Side-chain replacements in a nanobody against an archaeal DUF211 protein

The target was a DUF211 domain-containing protein, possibly a single domain of it, from Candidatus Nanohaloarchaeota archaeon SVXNc: MSKLRRVVLDVLKPHDPEILEFAQKTSELEGVKGTNTTLVENEKDVEKIKITVEGDGFSFEKVKETVENLGGSIHGIDQAICGERLVEEVSTPQD

The starting nanobody, numbered sequentially along its chain, was: QVQLVESGGGLVQPGRSLRLSCAASGYDFDIALMAWYRQAPGKQRELVASIVLYGYIHYADSVKGRFTISRDNGKNTVYLQMNSLKPEDTAVYYCNVLLREYWGQGTQVTVSS

Folding the sequences together gives this model.
Amino acid sequence: MSKLRRVVLDVLKPHDPEILEFAQKTSELEGVKGTNTTLVENEKDVEKIKITVEGDGFSFEKVKETVENLGGSIHGIDQAICGERLVEEVSTPQD
Amino acid sequence: QVQLVESGGGLVQPGRSLRLSCAASGYDFDIALMAWYRQAPGKQRELVASIVLYGYIHYADSVKGRFTISRDNGKNTVYLQMNSLKPEDTAVYYCNVLLREYWGQGTQVTVSS
């Protein structure tokens, strides 16, 4: 099974818990080496955040469960990287 | 499929209390986020309070210290205890679950002499 190395999630969260809690709880998961949570937009009742999880073969289902148990809602997956190497996006002439 | 029923609204004098409740049916799991919103005539709907399954709670500044949100996880029921009510609290109060996803029909709260 190829290893999940990175996912980038579009997440809508309640104001509490704070963005820090999302970073801490996801970074504690088995196979995760680190998490970045970035505020994209702050609305009166919710916050739109981007969550990047990197590691050496972690469970997407456990990431999803962690986000949802904190009251977050995953609205999209912007990036996924699997395999033995991190293969970054490259620009093409059509970009 | 998810149905939300709010109750507990009414007409009360300033300084009095009301307790709202909202029961969710048609959902087989514990609901992670439950919230109360309100909308006064001519105004946008605004968040009043939210509670996450494991105890994370948020209050709007205008209600801190006066309102208390709580939940009964086994029944997927959320409560709003509203103390020291002011005329400015007059609104239709809506139950929300799963972060903007499901809404109740609302219960009217009117605070007037």

The site combined a strand and loop spanning target residues L12 to P17, helical E21, an acidic stretch from E43 to V46, and a helix end running from E68 through G71 and G72 to S73. The nanobody met it with its binding loops, CDR1, CDR2 and CDR3, and with framework residues Y37 and L47. Binding was never measured, and all structures and outcomes here came from a predictive model. Below, replaced residues belong to the nanobody and the residues they contact belong to the target.

The starting sequence served as the current lead, and the first design changed it by L33N/V52P/Y54H/L99S. L33 in CDR1 had rested on P14, V52 in CDR2 on L70 and G71, Y54 on N69, and L99 in CDR3 on L12, K13, P14 and V46. The set was predicted to make the nanobody bind far worse, and no reliable complex emerged. Trading two leucines for polar residues probably cost hydrophobic contact, although no single replacement could be blamed.

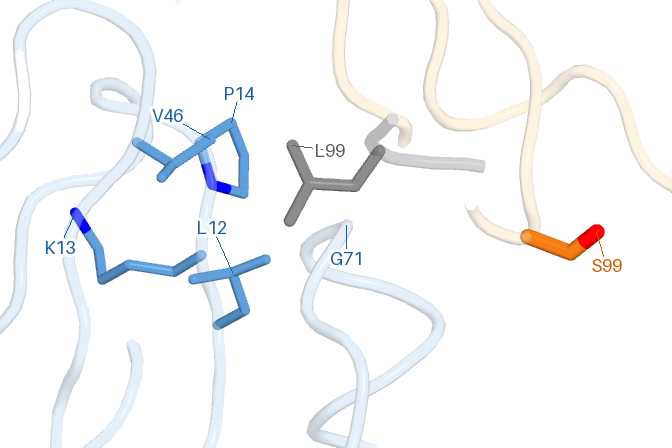
L99S overlaid on the lead's pose near L12, K13, P14 and V46, with the old side chain gray, the new one orange and target residues blue. Only one of the repeated predictions is pictured each time, with dashes for its possible hydrogen bonds; a bond that most other predictions lack is treated as absent in the text.

In Y56L/L99F/R100G, L99 changed along with two neighbors of acidic target residues. Y56 in CDR2 had lain against P17, E21 and L70 and hydrogen-bonded to E21, while R100 in CDR3 had touched V46 and formed salt bridges with E43 and D45. Predicted affinity decreased sharply, and the model could not place the nanobody with confidence. Leucine lacks tyrosine's ring and hydroxyl, one plausible cause among several.

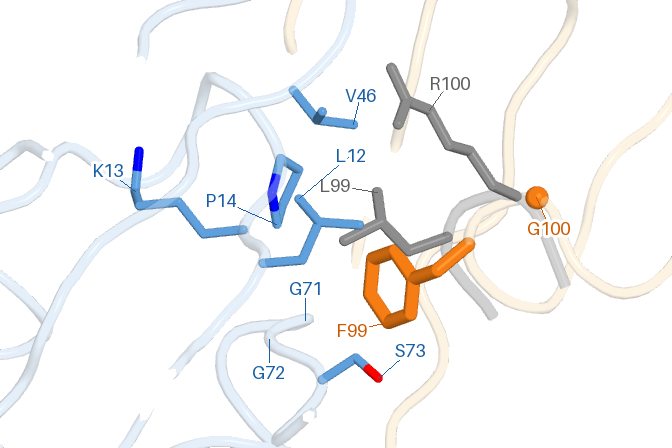
L99F and R100G overlaid on the lead's pose near L12, K13, P14 and V46.

A32G/V52R/L99I altered A32 in CDR1, which had only grazed E68, together with V52 and L99 on their largely nonpolar patches. Modelled binding was far worse than that of the current lead, with no dependable pose. A long, charged arginine may have been hard to accommodate against L70 and G71.

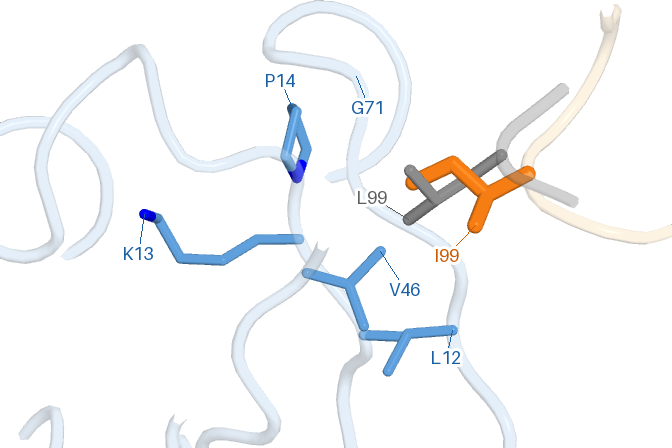
L99I overlaid on the lead's pose near L12, K13, P14 and V46.

L33F/V52W/L99D/R100N enlarged the residues on P14 and on L70 and G71, put an acid beside L12 and V46, and removed the salt-bridging arginine. This design was predicted to underperform the current lead badly, and its docking was uncertain. Burying aspartate is generally costly, and tryptophan may have crowded position 52.

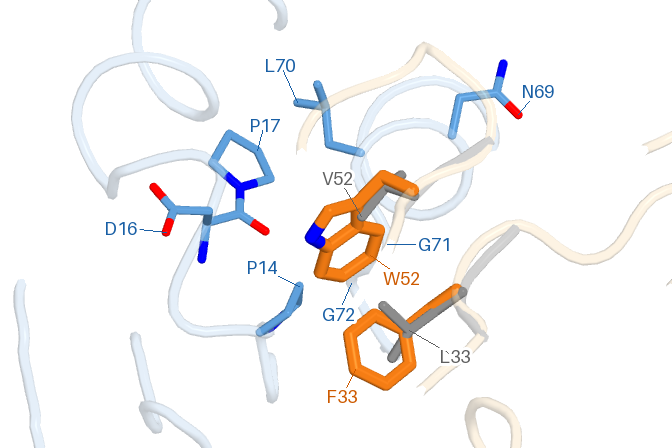
V52W and L33F overlaid on the lead's pose near P14, L70 and G71.

A32P/V52T/Y54G changed the residues facing the helix end: A32 near E68, V52 on L70 and G71, and Y54 on N69. Computed affinity was higher, and this design became the current lead. P32 packed against E68, G71 and G72. T52 kept valine's contacts and added a hydrogen bond to the backbone of N69, while G54 bonded to N69 backbone to backbone. Nanobody L53 also reached E68, although Y37 lost its hydrogen bond to D45, L47 left D45, and H58 left H15. A helix end exposes unpaired backbone groups, so satisfying them probably outweighed these losses.

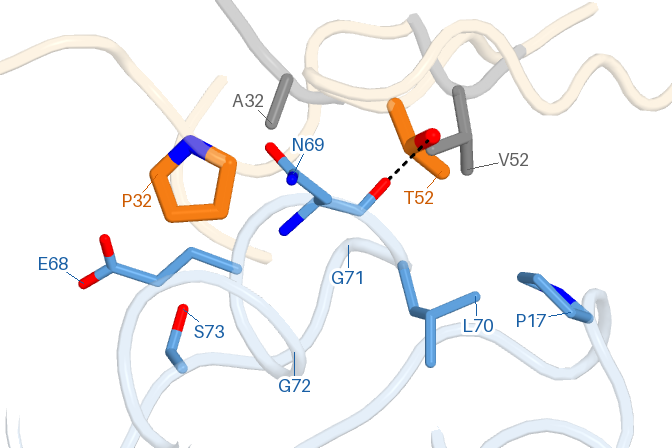
V52T and A32P beside E68, N69, L70, G71 and G72.

Y56A removed the ring that covered P17 and L70 and the hydroxyl that could bond to E21. This replacement alone was predicted to make binding far worse, leaving no credible pose. The tyrosine appeared to be an anchor, combining a broad packing surface with a polar tip.

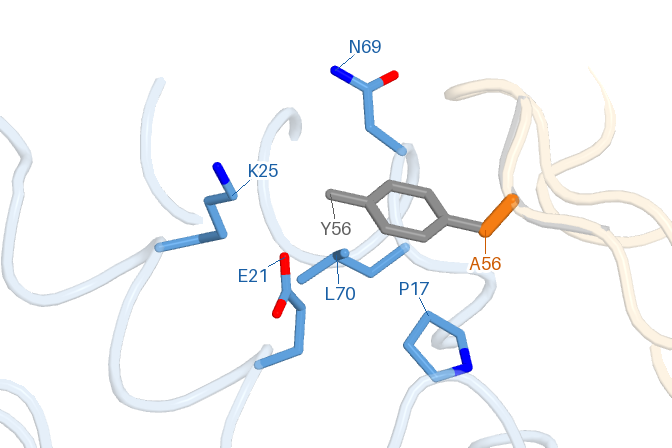
Y56A overlaid on the lead's pose near P17, E21 and L70.

P32N/T52L/R100V replaced the proline on E68, G71 and G72, the threonine bonded to N69, and the arginine paired with E43. Predicted affinity fell steeply, and no pose could be trusted. Leucine cannot make threonine's side-chain hydrogen bond, but the other replacements may have contributed too.

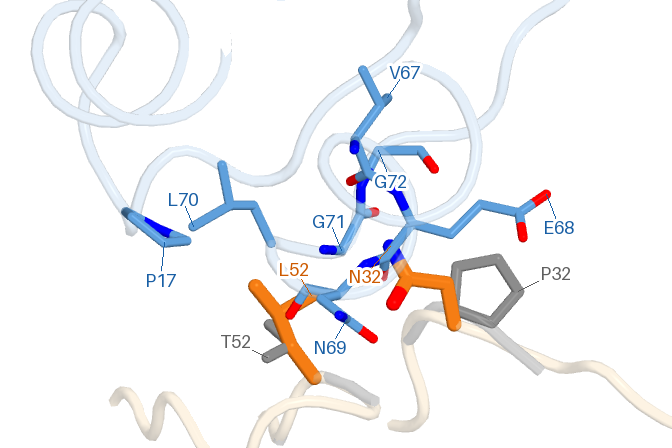
T52L and P32N overlaid on the lead's pose near E68, N69, L70 and G71.

L98H changed a CDR3 residue that had merely brushed S73. Modelled binding was on par with that of the current lead, which was kept. Histidine made only glancing contact with S73 and H75, suggesting a peripheral position.

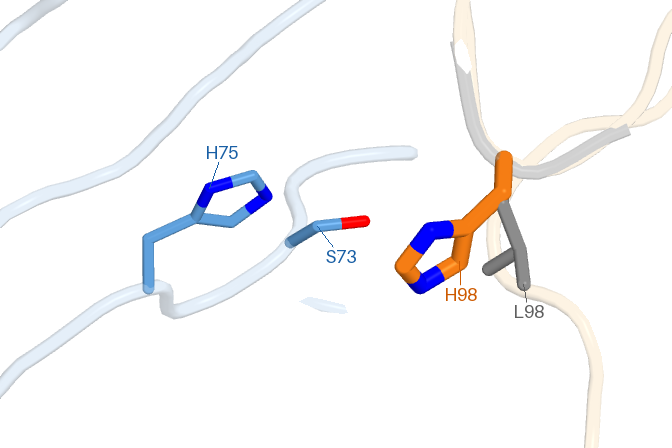
L98H beside S73 and H75.

L33F/L53F/G54A/L99F enlarged four residues: L33 on P14, L53 on E68, G54 at the N69 backbone, and L99 on L12 and V46. The design was predicted to fall well short of the current lead. F33 stayed on P14, F53 shifted to N69, and A54 packed on N69 while keeping the backbone bond. F99 spread across L12, K13, P14, V46 and S73, and R100 regained its salt bridge to D45. However, T52 lost its hydrogen bond to N69. Added bulk may have disturbed the fit at the helix end, a loss that broader contact elsewhere did not offset.

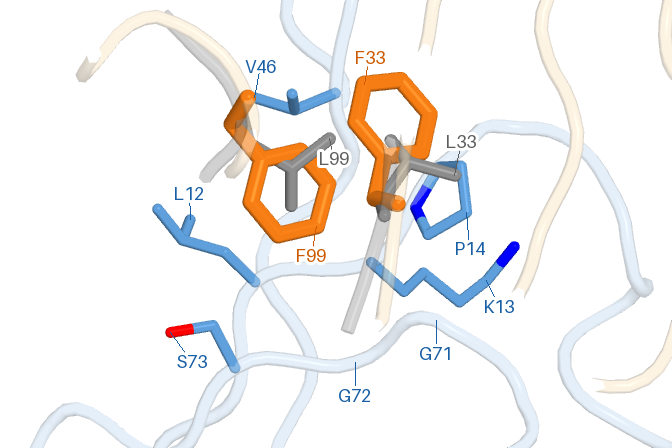
L99F and L33F beside L12, K13, P14, V46 and G71.

L33F was then tried alone, changing the leucine that rested on P14. Its computed affinity was higher, and it became the current lead. Phenylalanine kept P14 and also reached G71. Aromatic rings stack well against proline, which probably explained the gain. Its earlier appearances showed how companions can mask a useful replacement.

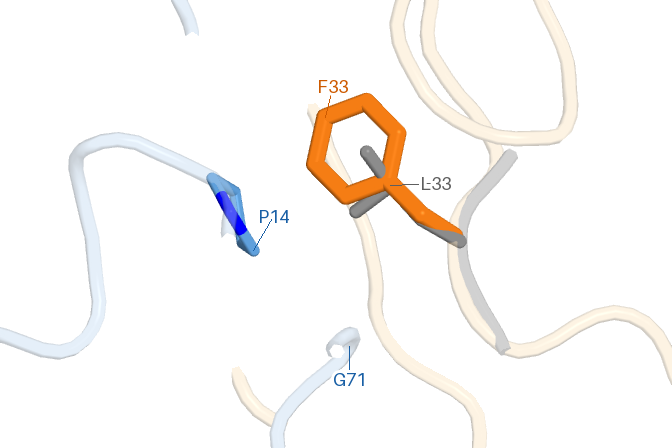
L33F beside P14 and G71.

F29G/D30S/L98G/R100G trimmed CDR1 and CDR3. F29 and D30 had made no stable target contact, and L98 had grazed S73. R100 had paired with E43 and touched V46, but also sat near the like-charged K48. The set was predicted to improve binding and was carried forward as the current lead. None of the new glycines held a contact, S30 only skimmed E68, and F33 lost its touch on G71. The contacts did not readily explain the gain. Relief of repulsion from K48 or E68 was possible, and the salt bridge was evidently dispensable in this background.

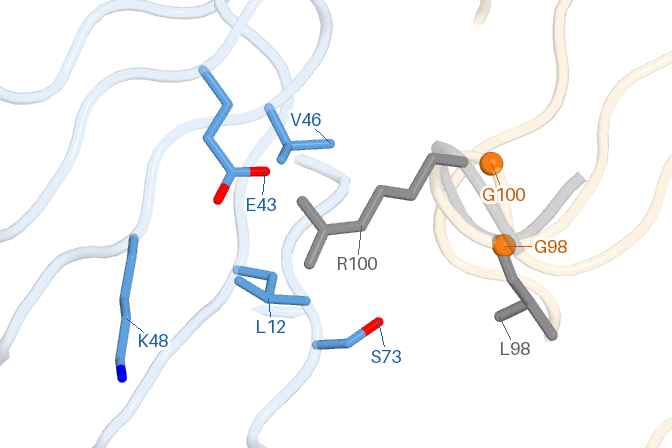
R100G and L98G near E43, V46, K48 and S73.

P32R/F33H/Y56M replaced three rings: the proline on E68, G71 and G72, the phenylalanine on P14, and the tyrosine on P17, E21 and L70. Predicted affinity decreased greatly, and the model found no convincing arrangement. Methionine cannot reproduce tyrosine's bond to E21, though the CDR1 changes may also have mattered.

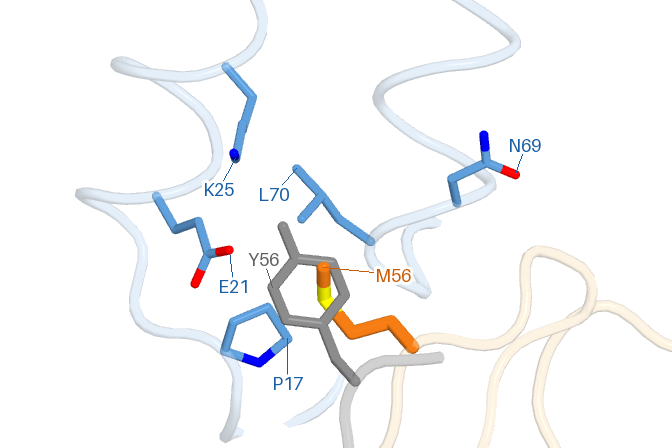
Y56M near P17, E21 and L70.

I57L altered a CDR2 residue in marginal contact with D16. Modelled binding was about equal to that of the current lead, which stayed unchanged. Leucine touched D16 just as lightly, as expected for a conservative exchange at the rim.

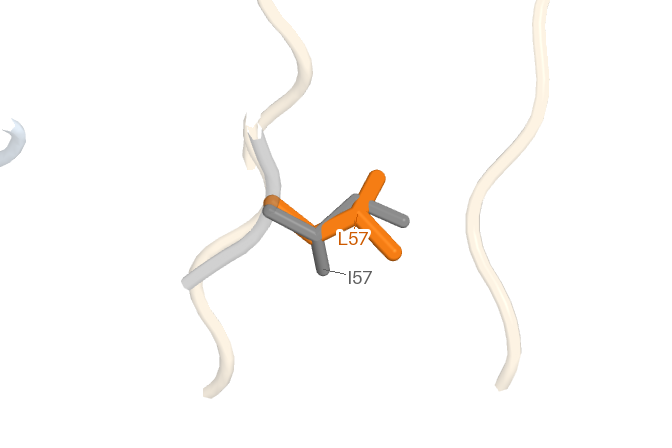
I57L, with no target residue close enough to be drawn.

G54R put a long side chain on the residue whose backbone bonded to N69. The design was predicted to underperform the current lead by a wide margin and had no well-defined pose. The starting design had accommodated tyrosine here, so size alone was an incomplete explanation. The close backbone approach acquired since then may have depended on glycine's conformational freedom.

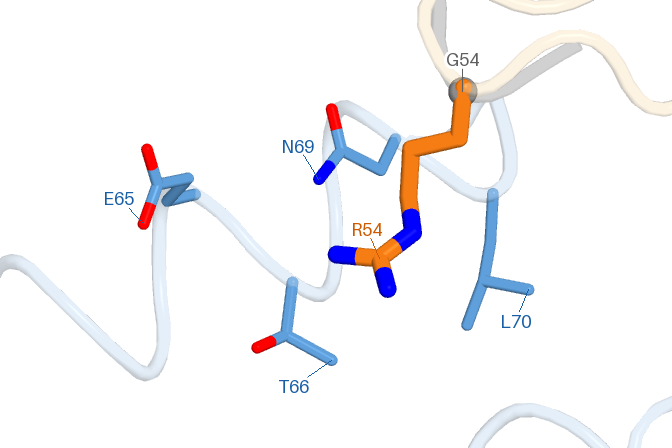
G54R overlaid on the lead's pose near E65, T66, N69 and L70.

T52V restored the original valine where threonine had bonded to N69 and packed on L70 and G71. Computed affinity was lower, and threonine was retained. Valine kept the packing but lost the bond, while nanobody Y56 gained contact with D16 and lost both L70 and its hydrogen bond to E21. Since valine and threonine have nearly the same shape, the comparison pointed to the hydroxyl, which may also have helped hold CDR2 in position.

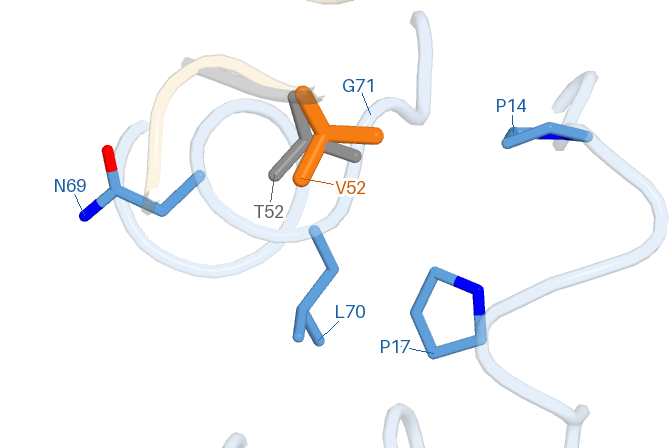
T52V beside N69, L70 and G71.

G54S/I57Y/L99W enlarged the glycine at N69, the isoleucine near D16, and the leucine on L12, K13, P14 and V46. These replacements were predicted to make binding far worse, and the nanobody's placement became unreliable. Losing the glycine or crowding position 99 could each have been responsible.

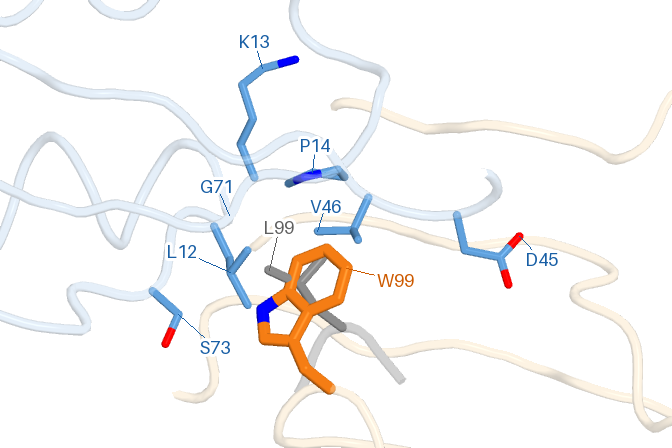
L99W near L12, K13, P14 and V46.

L53F/G54P/Y56E/L99D changed L53 on E68, G54 at N69, Y56 on P17, E21 and L70, and L99 on its nonpolar patch. Predicted affinity dropped heavily, without a settled pose. Proline has no backbone hydrogen to donate, glutamate would likely repel E21, and aspartate suits L12 and V46 poorly, but their effects could not be separated.

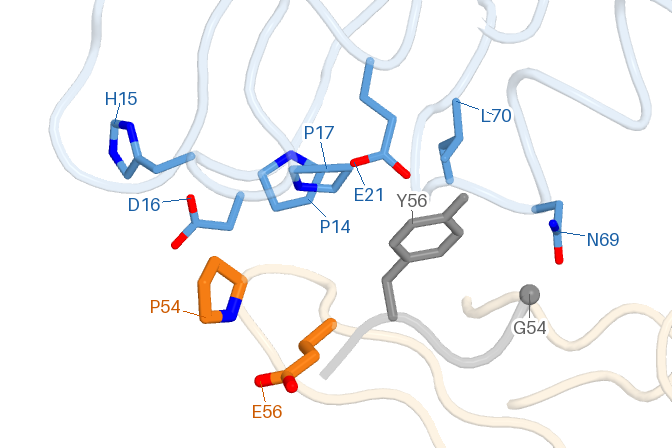
Y56E and G54P overlaid on the lead's pose near P17, E21, N69 and L70.

The best design overall carried F29G/D30S/A32P/L33F/V52T/Y54G/L98G/R100G. It was predicted to bind far better than the starting nanobody, with a confidently modelled interface. Its sequence was: QVQLVESGGGLVQPGRSLRLSCAASGYDGSIPFMAWYRQAPGKQRELVASITLGGYIHYADSVKGRFTISRDNGKNTVYLQMNSLKPEDTAVYYCNVGLGEYWGQGTQVTVSS

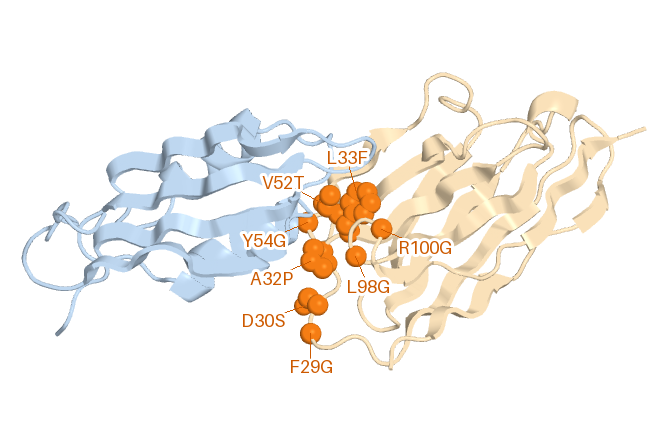
The final complex, with the target pale blue, the nanobody pale orange and side chains that differ from the start as orange spheres.

The predictions favored a close fit to the target's helix end, with nanobody T52 and G54 bonding to the N69 backbone and P32 and L53 packing around E68. They favored phenylalanine at 33 over P14, and tyrosine at 56 to cover P17 and L70 while bonding to E21. Leucine at 99 remained the preferred partner for L12, K13, P14 and V46, although it was never replaced alone. Nanobody Y37 on D45 and H58 on D16 completed the interface, while positions 57 and 98 tolerated change and R100 was not required. The predictions argued against losing Y56, removing the hydroxyl at 52 or enlarging G54, and, less directly, against bulk at 52 or polar residues at 33 and 99.